The target is a DUF4440 domain-containing protein from Actinomycetes, possibly a single domain of it: MNAHDTETEPFAGLHAHLAAYVTAFNAGDAQAVDQVYEEASVVVPSPGVPMTGPARAAATAHLLSWGLPIEAALRHVYVCGDIALLIVDWAIRGTAPDGTAVDLSGTSTDVVRQGPDGRWCYVIDNPFGTAMPESGAG

The starting design is a 69-residue minibinder: MDLTESEKRAIREIRRRAAGGGYPEAAREAKELLRRFRRRRKSSDSPSPEDPELLQQLKFLIFFFFQPQ

This is the structural model for those sequences.
């Protein structure tokens, strides 16, 4: 019997967080996607380009308007109290409504925080979190 | 095929514009840069099946900030 090891069950809540994001994203449900973010959360759509607030929410709605599905796989999880770092491999692939072929992928480094209701929400959503610096002078 | 120094400079300027809040302009610039890179790749003797990671980041910026036409 290994019930004594269930203290690692925070990972189930973190998997649920990612699944909720993917489900809402693939449903094109901008309100549901927004619910997995803290109000003051930061999204970094390109290295060095943080955005917050209403601009972040509007950008999420724009991304969803492409109507393309996302796949995401949790590579690593590191938990410290009510904070977790997620390393996630993601991909968006398909044909956009205007016929454009889309084949995007990356590895995110995300920070999530557990709220009073036990749900984990994004604090930092960083889709290219493992991006290497540009070659040359850096 | 690798990015040219001119292309790298253009990408840094696009990021700077986006960081300053000029998202629509930055995304339009990113779309044009991607188009020019693809034309250069197509005319090259050295075919490349993959866009560099930096161009993947620019593509995401376009999709993240803008609706399809």
């Amino acid at each position: 019997m290994n019930a004594h090891d269930t203290e690692t069950e925070p990972f189930a809540g973190l998997h649920a967080h990612l699944a909720a994001y993917v489900t809402a994203f693939n449903a094109g449900d901008a309100q549901a996607v927004d619910q997995v973010y803290e109000e003051a959360s930061v999204v970094v759509p390109s290295p060095g380009v943080p955005m917050t607030g209403p601009a972040r929410a509007a950008a999420t709605a724009h991304l969803l308007s492409w109507g393309l599905p996302i796949e995401a796989a949790l590579r690593h999880v590191y938990v410290c109290g009510d904070i977790a770092l997620l390393i996630v491999d993601w991909a968006i692939r398909g044909t956009a409504p205007d016929g454009t072929a889309v084949d995007l992928s990356g590895t995110s480094t995300d920070v999530v925080r557990q709220g009073p209701d036990g749900r984990w929400c994004y604090v930092i959503d960083n889709p290219f979190g493992t991006a290497m610096p540009e070659s040359g002078a850096g | 095929m690798d990015l040219t120094e001119s292309e790298k400079r253009a990408i840094r300027e696009i990021r700077r514009r986006a960081a300053g809040g000029g998202y629509p302009e930055a995304a339009r610039e990113a779309k044009e840069l991607l188009r020019r890179f693809r034309r250069r790749r197509k005319s090259s003797d050295s075919p490349s099946p993959e866009d560099p990671e930096l161009l993947q980041q620019l593509k995401f910026l376009i999709f993240f900030f803008f609706q399809p036409q």

The site on the target combines a helical stretch (Ala59, His62, Leu63, Trp66), strand residues (Trp90 and Val102 to Ser105) and loops (Pro45 to Met51, Leu68, Pro127, Phe128, Met132, Glu134, Ser135). Much of it is hydrophobic, with some polar and acidic groups. All structures and effects on binding described here are computed predictions, not laboratory measurements.

## Design 1

The substitutions p.Ala18Met and p.Phe60Pro alter binder helices 1 and 3. The starting design has no reliable placement on the target, so its contacts are unknown. The pair scores below the start and is dropped. Placement remains uncertain. Proline tends to disrupt helices, but its effect cannot be separated from the methionine's.

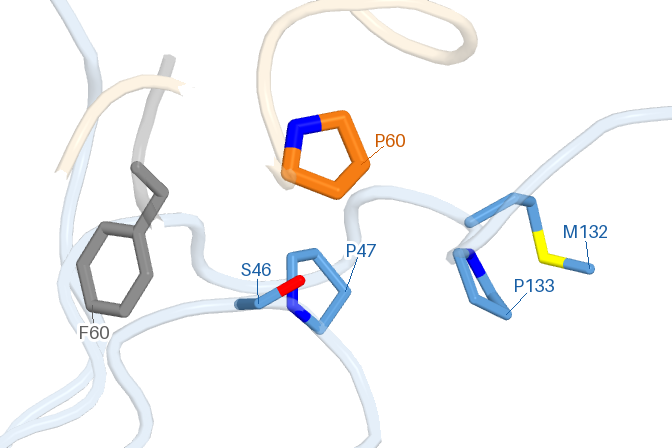
The p.Phe60Pro substitution near target Ser46, Pro47, Met132 and Pro133, with the old binder overlaid on the new pose, the old side chain gray, the new one orange and target residues blue. Here and below, any dashes link polar atoms that lie close in one sampled model; the description keeps to bonds found in a majority of the models.

## Design 2

In the loop after binder helix 3, p.Phe66Tyr adds a hydroxyl to an aromatic ring. The ranking is essentially unchanged, and the start remains the best design so far. The hydroxyl alone does not settle the binder on the target.

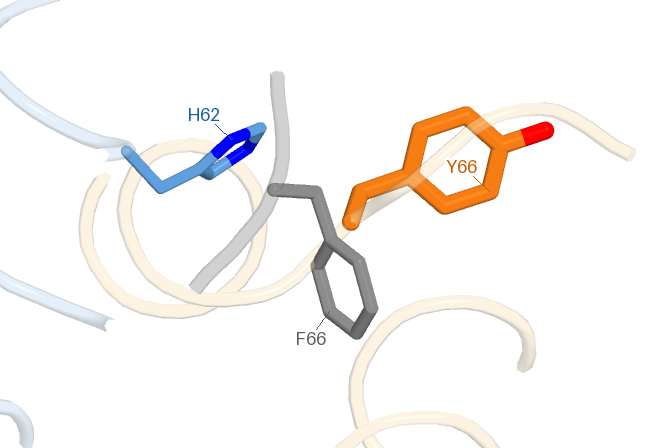
The p.Phe66Tyr substitution with target His62.

## Design 3

This design combines p.Gln57Leu, p.Phe60Tyr and p.Phe64Trp in helix 3 with p.Pro68Phe in the following loop. Predicted affinity falls, and none is kept. The added aromatic bulk brings no dependable pose, so contacts cannot explain the decline.

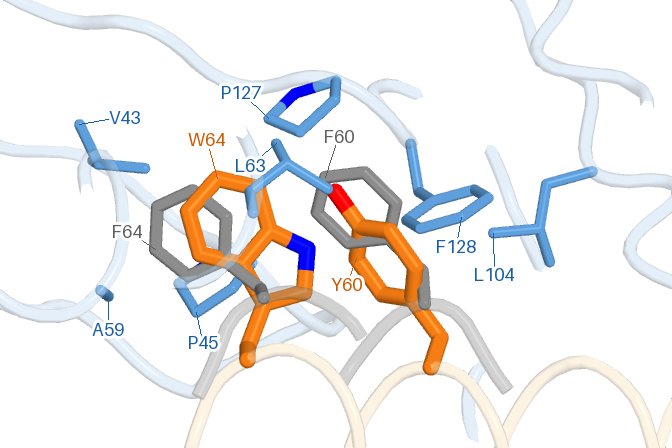
The p.Phe64Trp and p.Phe60Tyr substitutions among target Pro45, Ala59, Leu63, Leu104 and Phe128.

## Design 4

Helix 3 receives p.Gln56Val, p.Lys59Phe and p.Phe64Val, and the C-terminus receives p.Gln69His. The design ranks lower than the start and is set aside. Its placement is unresolved. Valine's low helix propensity may contribute, though no substitution is isolated.

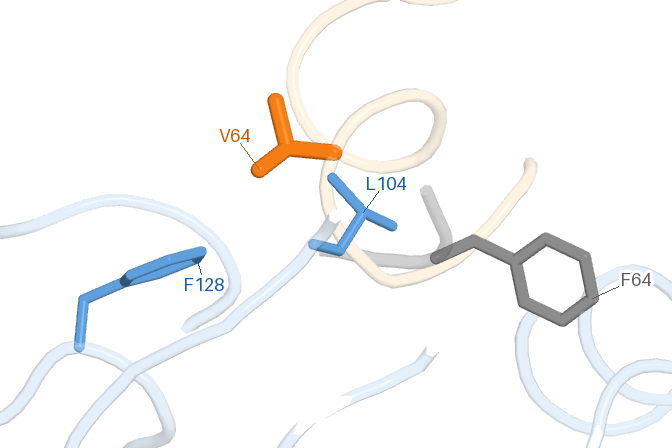
The p.Phe64Val substitution with target Leu104 and Phe128, the old binder overlaid on the new pose.

## Design 5

With p.Phe63Ser, a small polar side chain replaces a large hydrophobic one in binder helix 3. It scores below the start, so phenylalanine stays. There is still no trustworthy pose, but the result suggests that nonpolar surface is useful here.

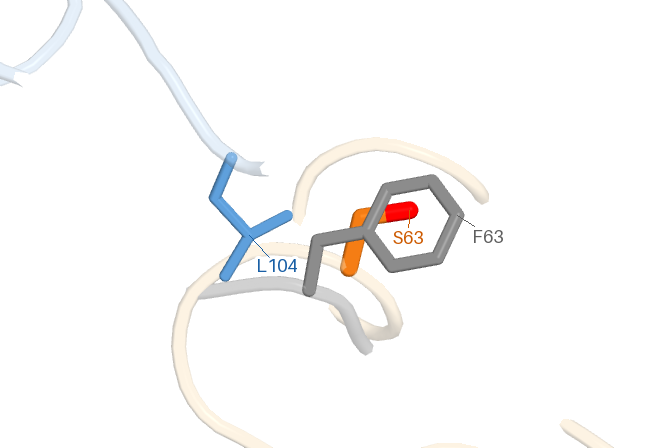
The p.Phe63Ser substitution with target Leu104, the old binder overlaid on the new pose.

## Design 6

Here p.Gln57Lys and p.Phe65Tyr in helix 3 accompany p.Phe66Ile and p.Gln69Arg in the loop beyond. Predicted affinity drops, and the start is retained. The set adds positive charge, but without a defined interface the cause is unclear.

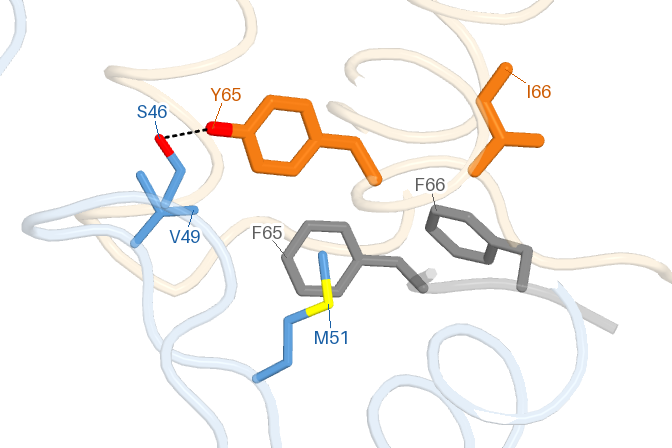
The p.Phe65Tyr and p.Phe66Ile substitutions with target Ser46, Val49 and Met51, the old binder overlaid on the new pose.

## Design 7

The substitution p.Phe63Leu replaces a helix 3 ring of unknown contacts with a branched aliphatic side chain. It ranks higher than the start and becomes the best design so far.

The binder now has a defined pose. Its Leu63 nestles against target Leu63, Trp66 and Leu68, while its backbone hydrogen-bonds to target Trp66 and to the backbone of target Leu63. Since serine does worse than phenylalanine and leucine does better, this patch probably suits a hydrophobic side chain that is smaller and less flat than a phenyl ring.

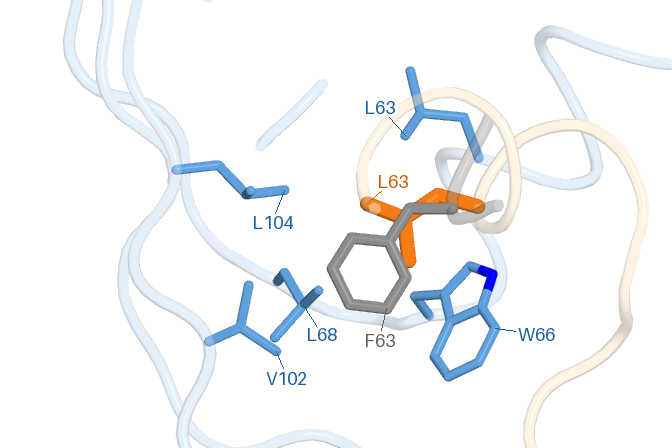
The p.Phe63Leu substitution among target Leu63, Trp66, Leu68, Val102 and Leu104.

## Design 8

This design pairs p.Phe64Leu in helix 3 with p.Phe66Tyr in the loop. Binder Phe64 rests on target Val43, Pro45, Ala59 and Leu63, and the backbone of binder Phe66 hydrogen-bonds to target Trp66. Predicted affinity rises, and both substitutions carry forward.

Leu64 keeps those partners except Val43, and the Tyr66 backbone bonds to target His62 instead. Binder Phe65 gains contact with target Ala59. Meanwhile, binder Arg15 loses target Ser46 and Pro47, and binder Gln56 loses its hydrogen bond to the target Ser105 backbone. The smaller leucine may let the helix end sit more snugly. However, tyrosine's earlier neutral result comes from a binder without a settled pose, so the credit stays with the pair.

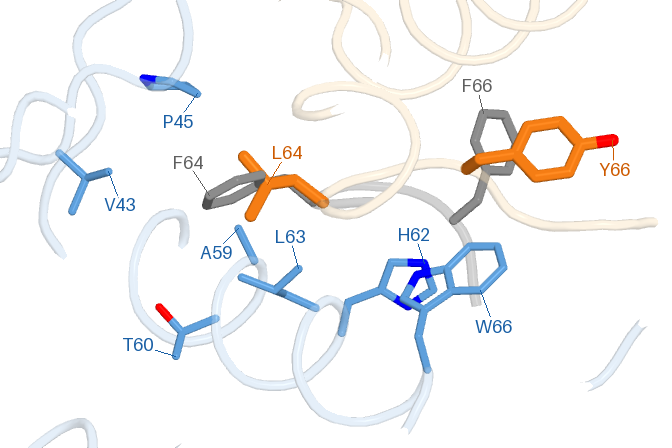
The p.Phe64Leu and p.Phe66Tyr substitutions with target Val43, Pro45, Ala59, His62, Leu63 and Trp66.

## Design 9

The substitutions are p.Lys8Arg in helix 1, p.Lys31Leu in helix 2, p.Glu50Arg in a loop and p.Ile62Val in helix 3. Binder Ile62 grazes target Trp66, and the others have no consistent target contact. The combination scores above Design 8, and all are kept.

Arg8 forms a salt bridge with target Glu134, and Arg50 hydrogen-bonds to target Ser105. Leu31 finds no lasting partner, and Val62 only brushes Trp66. Binder Gln56 recovers its bond to the Ser105 backbone, while binder Leu61 loses its packing against target Pro45. The new polar contacts plausibly help, though no substitution is tested alone.

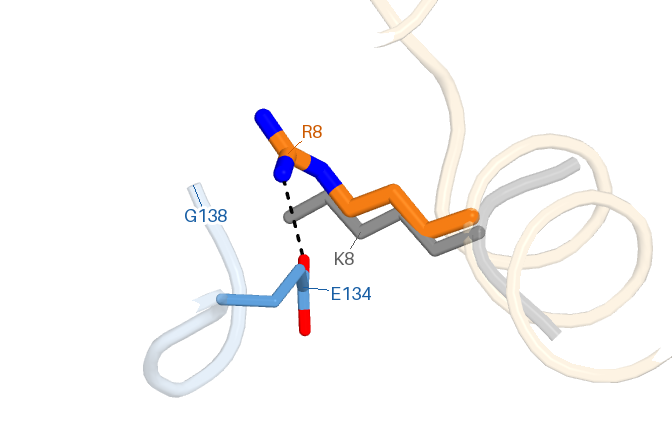
The p.Lys8Arg substitution with target Glu134 and Gly138.

## Design 10

In helix 3, p.Gln56Ile replaces a glutamine that lies against target Leu104 and Phe128 and hydrogen-bonds to the Ser105 backbone. It ranks lower than Design 9 and is discarded.

Of those contacts, Ile56 retains only Phe128. Binder Leu63 gains target Leu104, but the hydrogen bonds from binder Arg50 to target Ser105 and from binder Lys59 to the target Asp103 backbone disappear. Isoleucine has no side-chain amide, and its arrival probably loosens the polar attachment along this target strand.

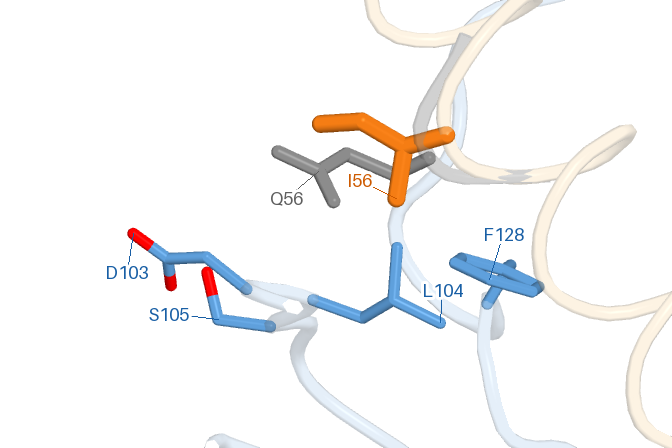
The p.Gln56Ile substitution with target Asp103, Leu104, Ser105 and Phe128.

## Design 11

This design makes p.Glu7Gln and p.Arg17Leu in helix 1, p.Glu53Trp in helix 3 and p.Gln67Ile in the terminal loop. Binder Glu53 touches target Ala131, Gln67 skims target His62, and the helix 1 pair makes no persistent target contact. Predicted affinity falls sharply, leaving Design 9 in place.

Trp53 spreads over target Gly106, Thr107, Phe128, Thr130 and Ala131, while the other substitutions gain nothing. Binder Arg8 and Arg50 lose their bonds to target Glu134 and Ser105. The bulky ring may disturb nearby polar interactions, although the other changes could share the blame. More contact does not guarantee a better ranking.

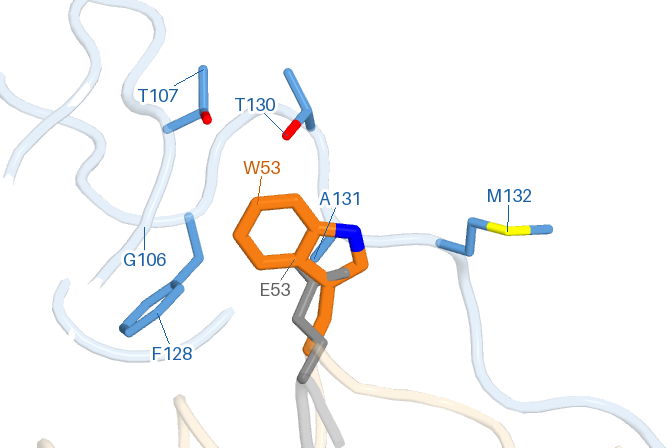
The p.Glu53Trp substitution among target Gly106, Thr107, Phe128, Thr130, Ala131 and Met132.

## Design 12

Both p.Glu53Phe and p.Gln56Ala lie in helix 3, where Glu53 meets target Ala131 and Gln56 engages target Leu104, Ser105 and Phe128. The pair scores far below the best design so far and is dropped.

Phe53 still touches Ala131, but Ala56 reaches only Phe128. Binder Arg50 loses target Ser105, binder Phe60 loses target Trp90, and binder Arg15 replaces Arg8 in the bridge to target Glu134. Removing the glutamine amide probably hurts again. Both large declines also put an aromatic residue in place of Glu53, which is suggestive but not conclusive.

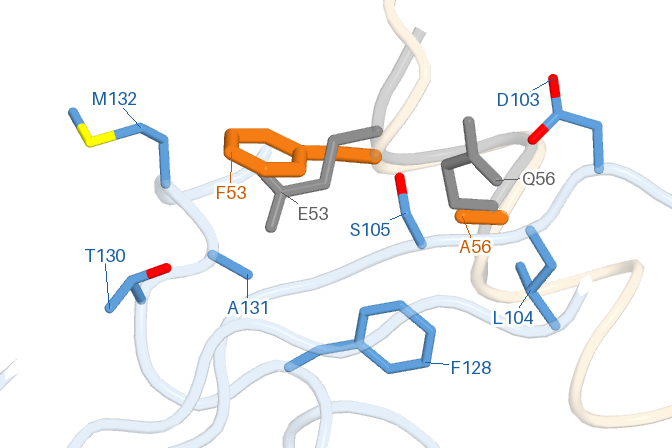
The p.Gln56Ala and p.Glu53Phe substitutions with target Leu104, Ser105, Phe128 and Ala131.

## Design 13

Near the binder's N-terminus, p.Thr4Ser trims a loop residue with no regular target partner. It ranks about level with Design 9 and is not adopted. Ser4 has no partner either. The bridge from binder Arg8 to target Glu134 disappears at little apparent cost, suggesting that it is not essential.

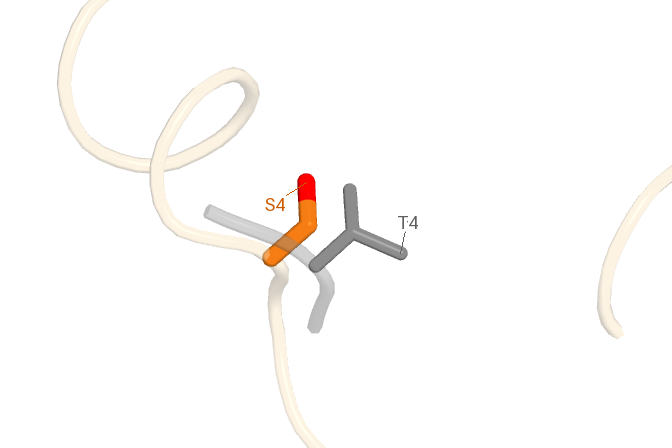
The p.Thr4Ser substitution, with no target residue close enough to draw.

## Design 14

In helix 2, p.Lys42Arg changes a residue with no sustained target contact. Predicted affinity holds steady, and Design 9 stands. Arginine preserves the charge and also stays off the interface, which likely explains the result.

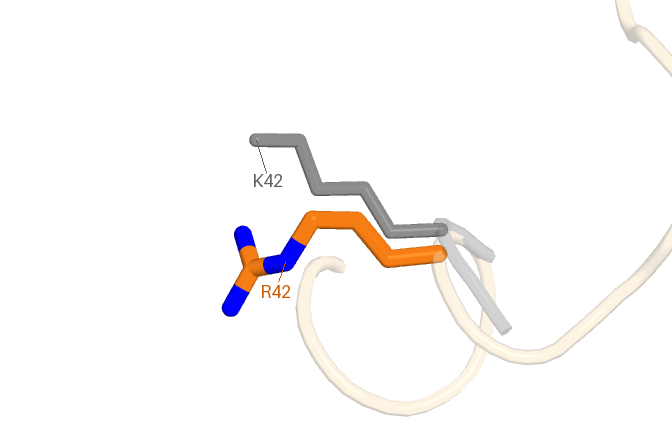
The p.Lys42Arg substitution, with no target residue within drawing range.

## Design 15

The substitution p.Gln56Arg puts a longer, charged side chain where glutamine meets target Leu104, Phe128 and the Ser105 backbone. The design scores below Design 9, so glutamine stays.

Arg56 makes only glancing contact with Leu104 and Phe128 and lacks the backbone bond. Binder Arg50 and Lys59 lose their hydrogen bonds to the strand, and binder Leu63 loses target Leu68, although binder Leu61 regains target Pro45. Isoleucine, alanine and arginine all forfeit the Ser105 backbone bond, so the position seems to need glutamine's reach as well as its polarity.

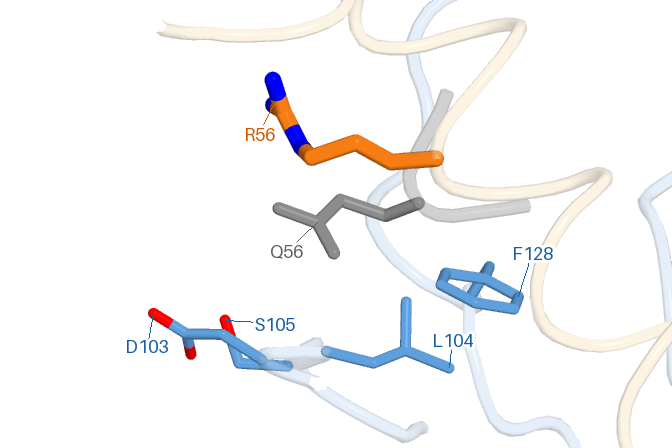
The p.Gln56Arg substitution with target Asp103, Leu104, Ser105 and Phe128.

## Design 16

In helix 3, p.Gln57Asp puts a shorter, acidic residue in place of a glutamine resting on target Pro47 and Phe128. Predicted affinity rises over Design 9, making this the best design so far.

Asp57 keeps both contacts and adds packing and a hydrogen bond with target Ser46. Binder Arg15 now touches target Pro47, and binder Leu61 touches Ser46. In exchange, binder Glu53, Gln56 and Phe60 lose their packing against target Ala131, Leu104 and Trp90, respectively. The short carboxylate is a good hydrogen-bond acceptor, and a closer fit to this target loop apparently outweighs the losses.

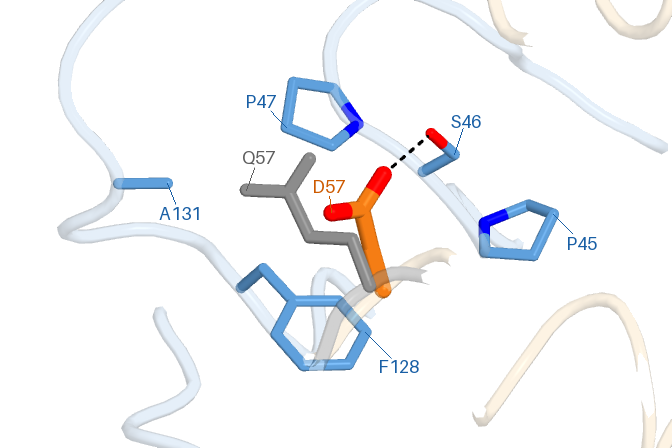
The p.Gln57Asp substitution with target Pro45, Ser46, Pro47, Phe128 and Ala131.

## Design 17

With p.Asp2Asn, an N-terminal loop residue that has no stable target contact loses its charge. The design ranks about the same as Design 16 and is not carried forward. Asn2 likewise stays clear of the target, so this charge appears unimportant.

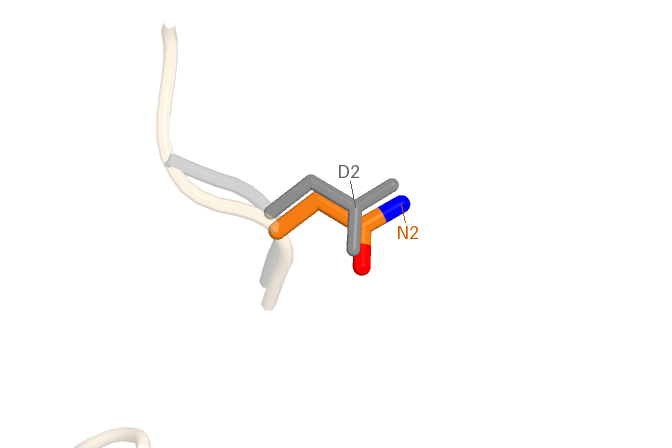
The p.Asp2Asn substitution, with no target residue near enough to show.

## What this target wants

Design 16 is the best overall, ranking far higher than the start, with a confidently predicted interface. It carries p.Lys8Arg, p.Lys31Leu, p.Glu50Arg, p.Gln57Asp, p.Ile62Val, p.Phe63Leu, p.Phe64Leu and p.Phe66Tyr.

Its sequence is: MDLTESERRAIREIRRRAAGGGYPEAAREALELLRRFRRRRKSSDSPSPRDPELLQDLKFLVLLFYQPQ

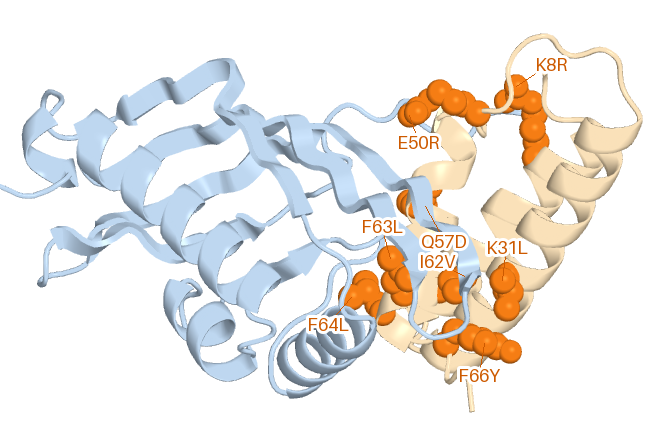
The whole final complex, with the target pale blue, the binder pale orange and side chains that differ from the start as orange spheres.

The predictions favor an interface carried by binder helix 3. At its hydrophobic center, binder Leu63 fits target Leu63, Trp66 and Leu68, and is preferred to phenylalanine or serine. Binder Phe60, Leu61, Leu64 and Phe65 cover the neighboring surface, including target Pro45, Met51, Ala59, Leu104 and Phe128, though their individual contributions are untested.

Beside that center, the predictions favor polar side chains of suitable length: binder Gln56 for the target Ser105 backbone and Asp57 for target Ser46, with Lys59 reaching the target Asp103 backbone. Binder Arg8, Arg12, Arg15, Ala18 and Tyr23 add outlying contacts, of which the Arg8 salt bridge seems dispensable.

The predictions argue against replacing Gln56 and, less certainly, against aromatic bulk at binder position 53 or proline within helix 3. Conservative substitutions away from the interface leave predicted affinity about where it is.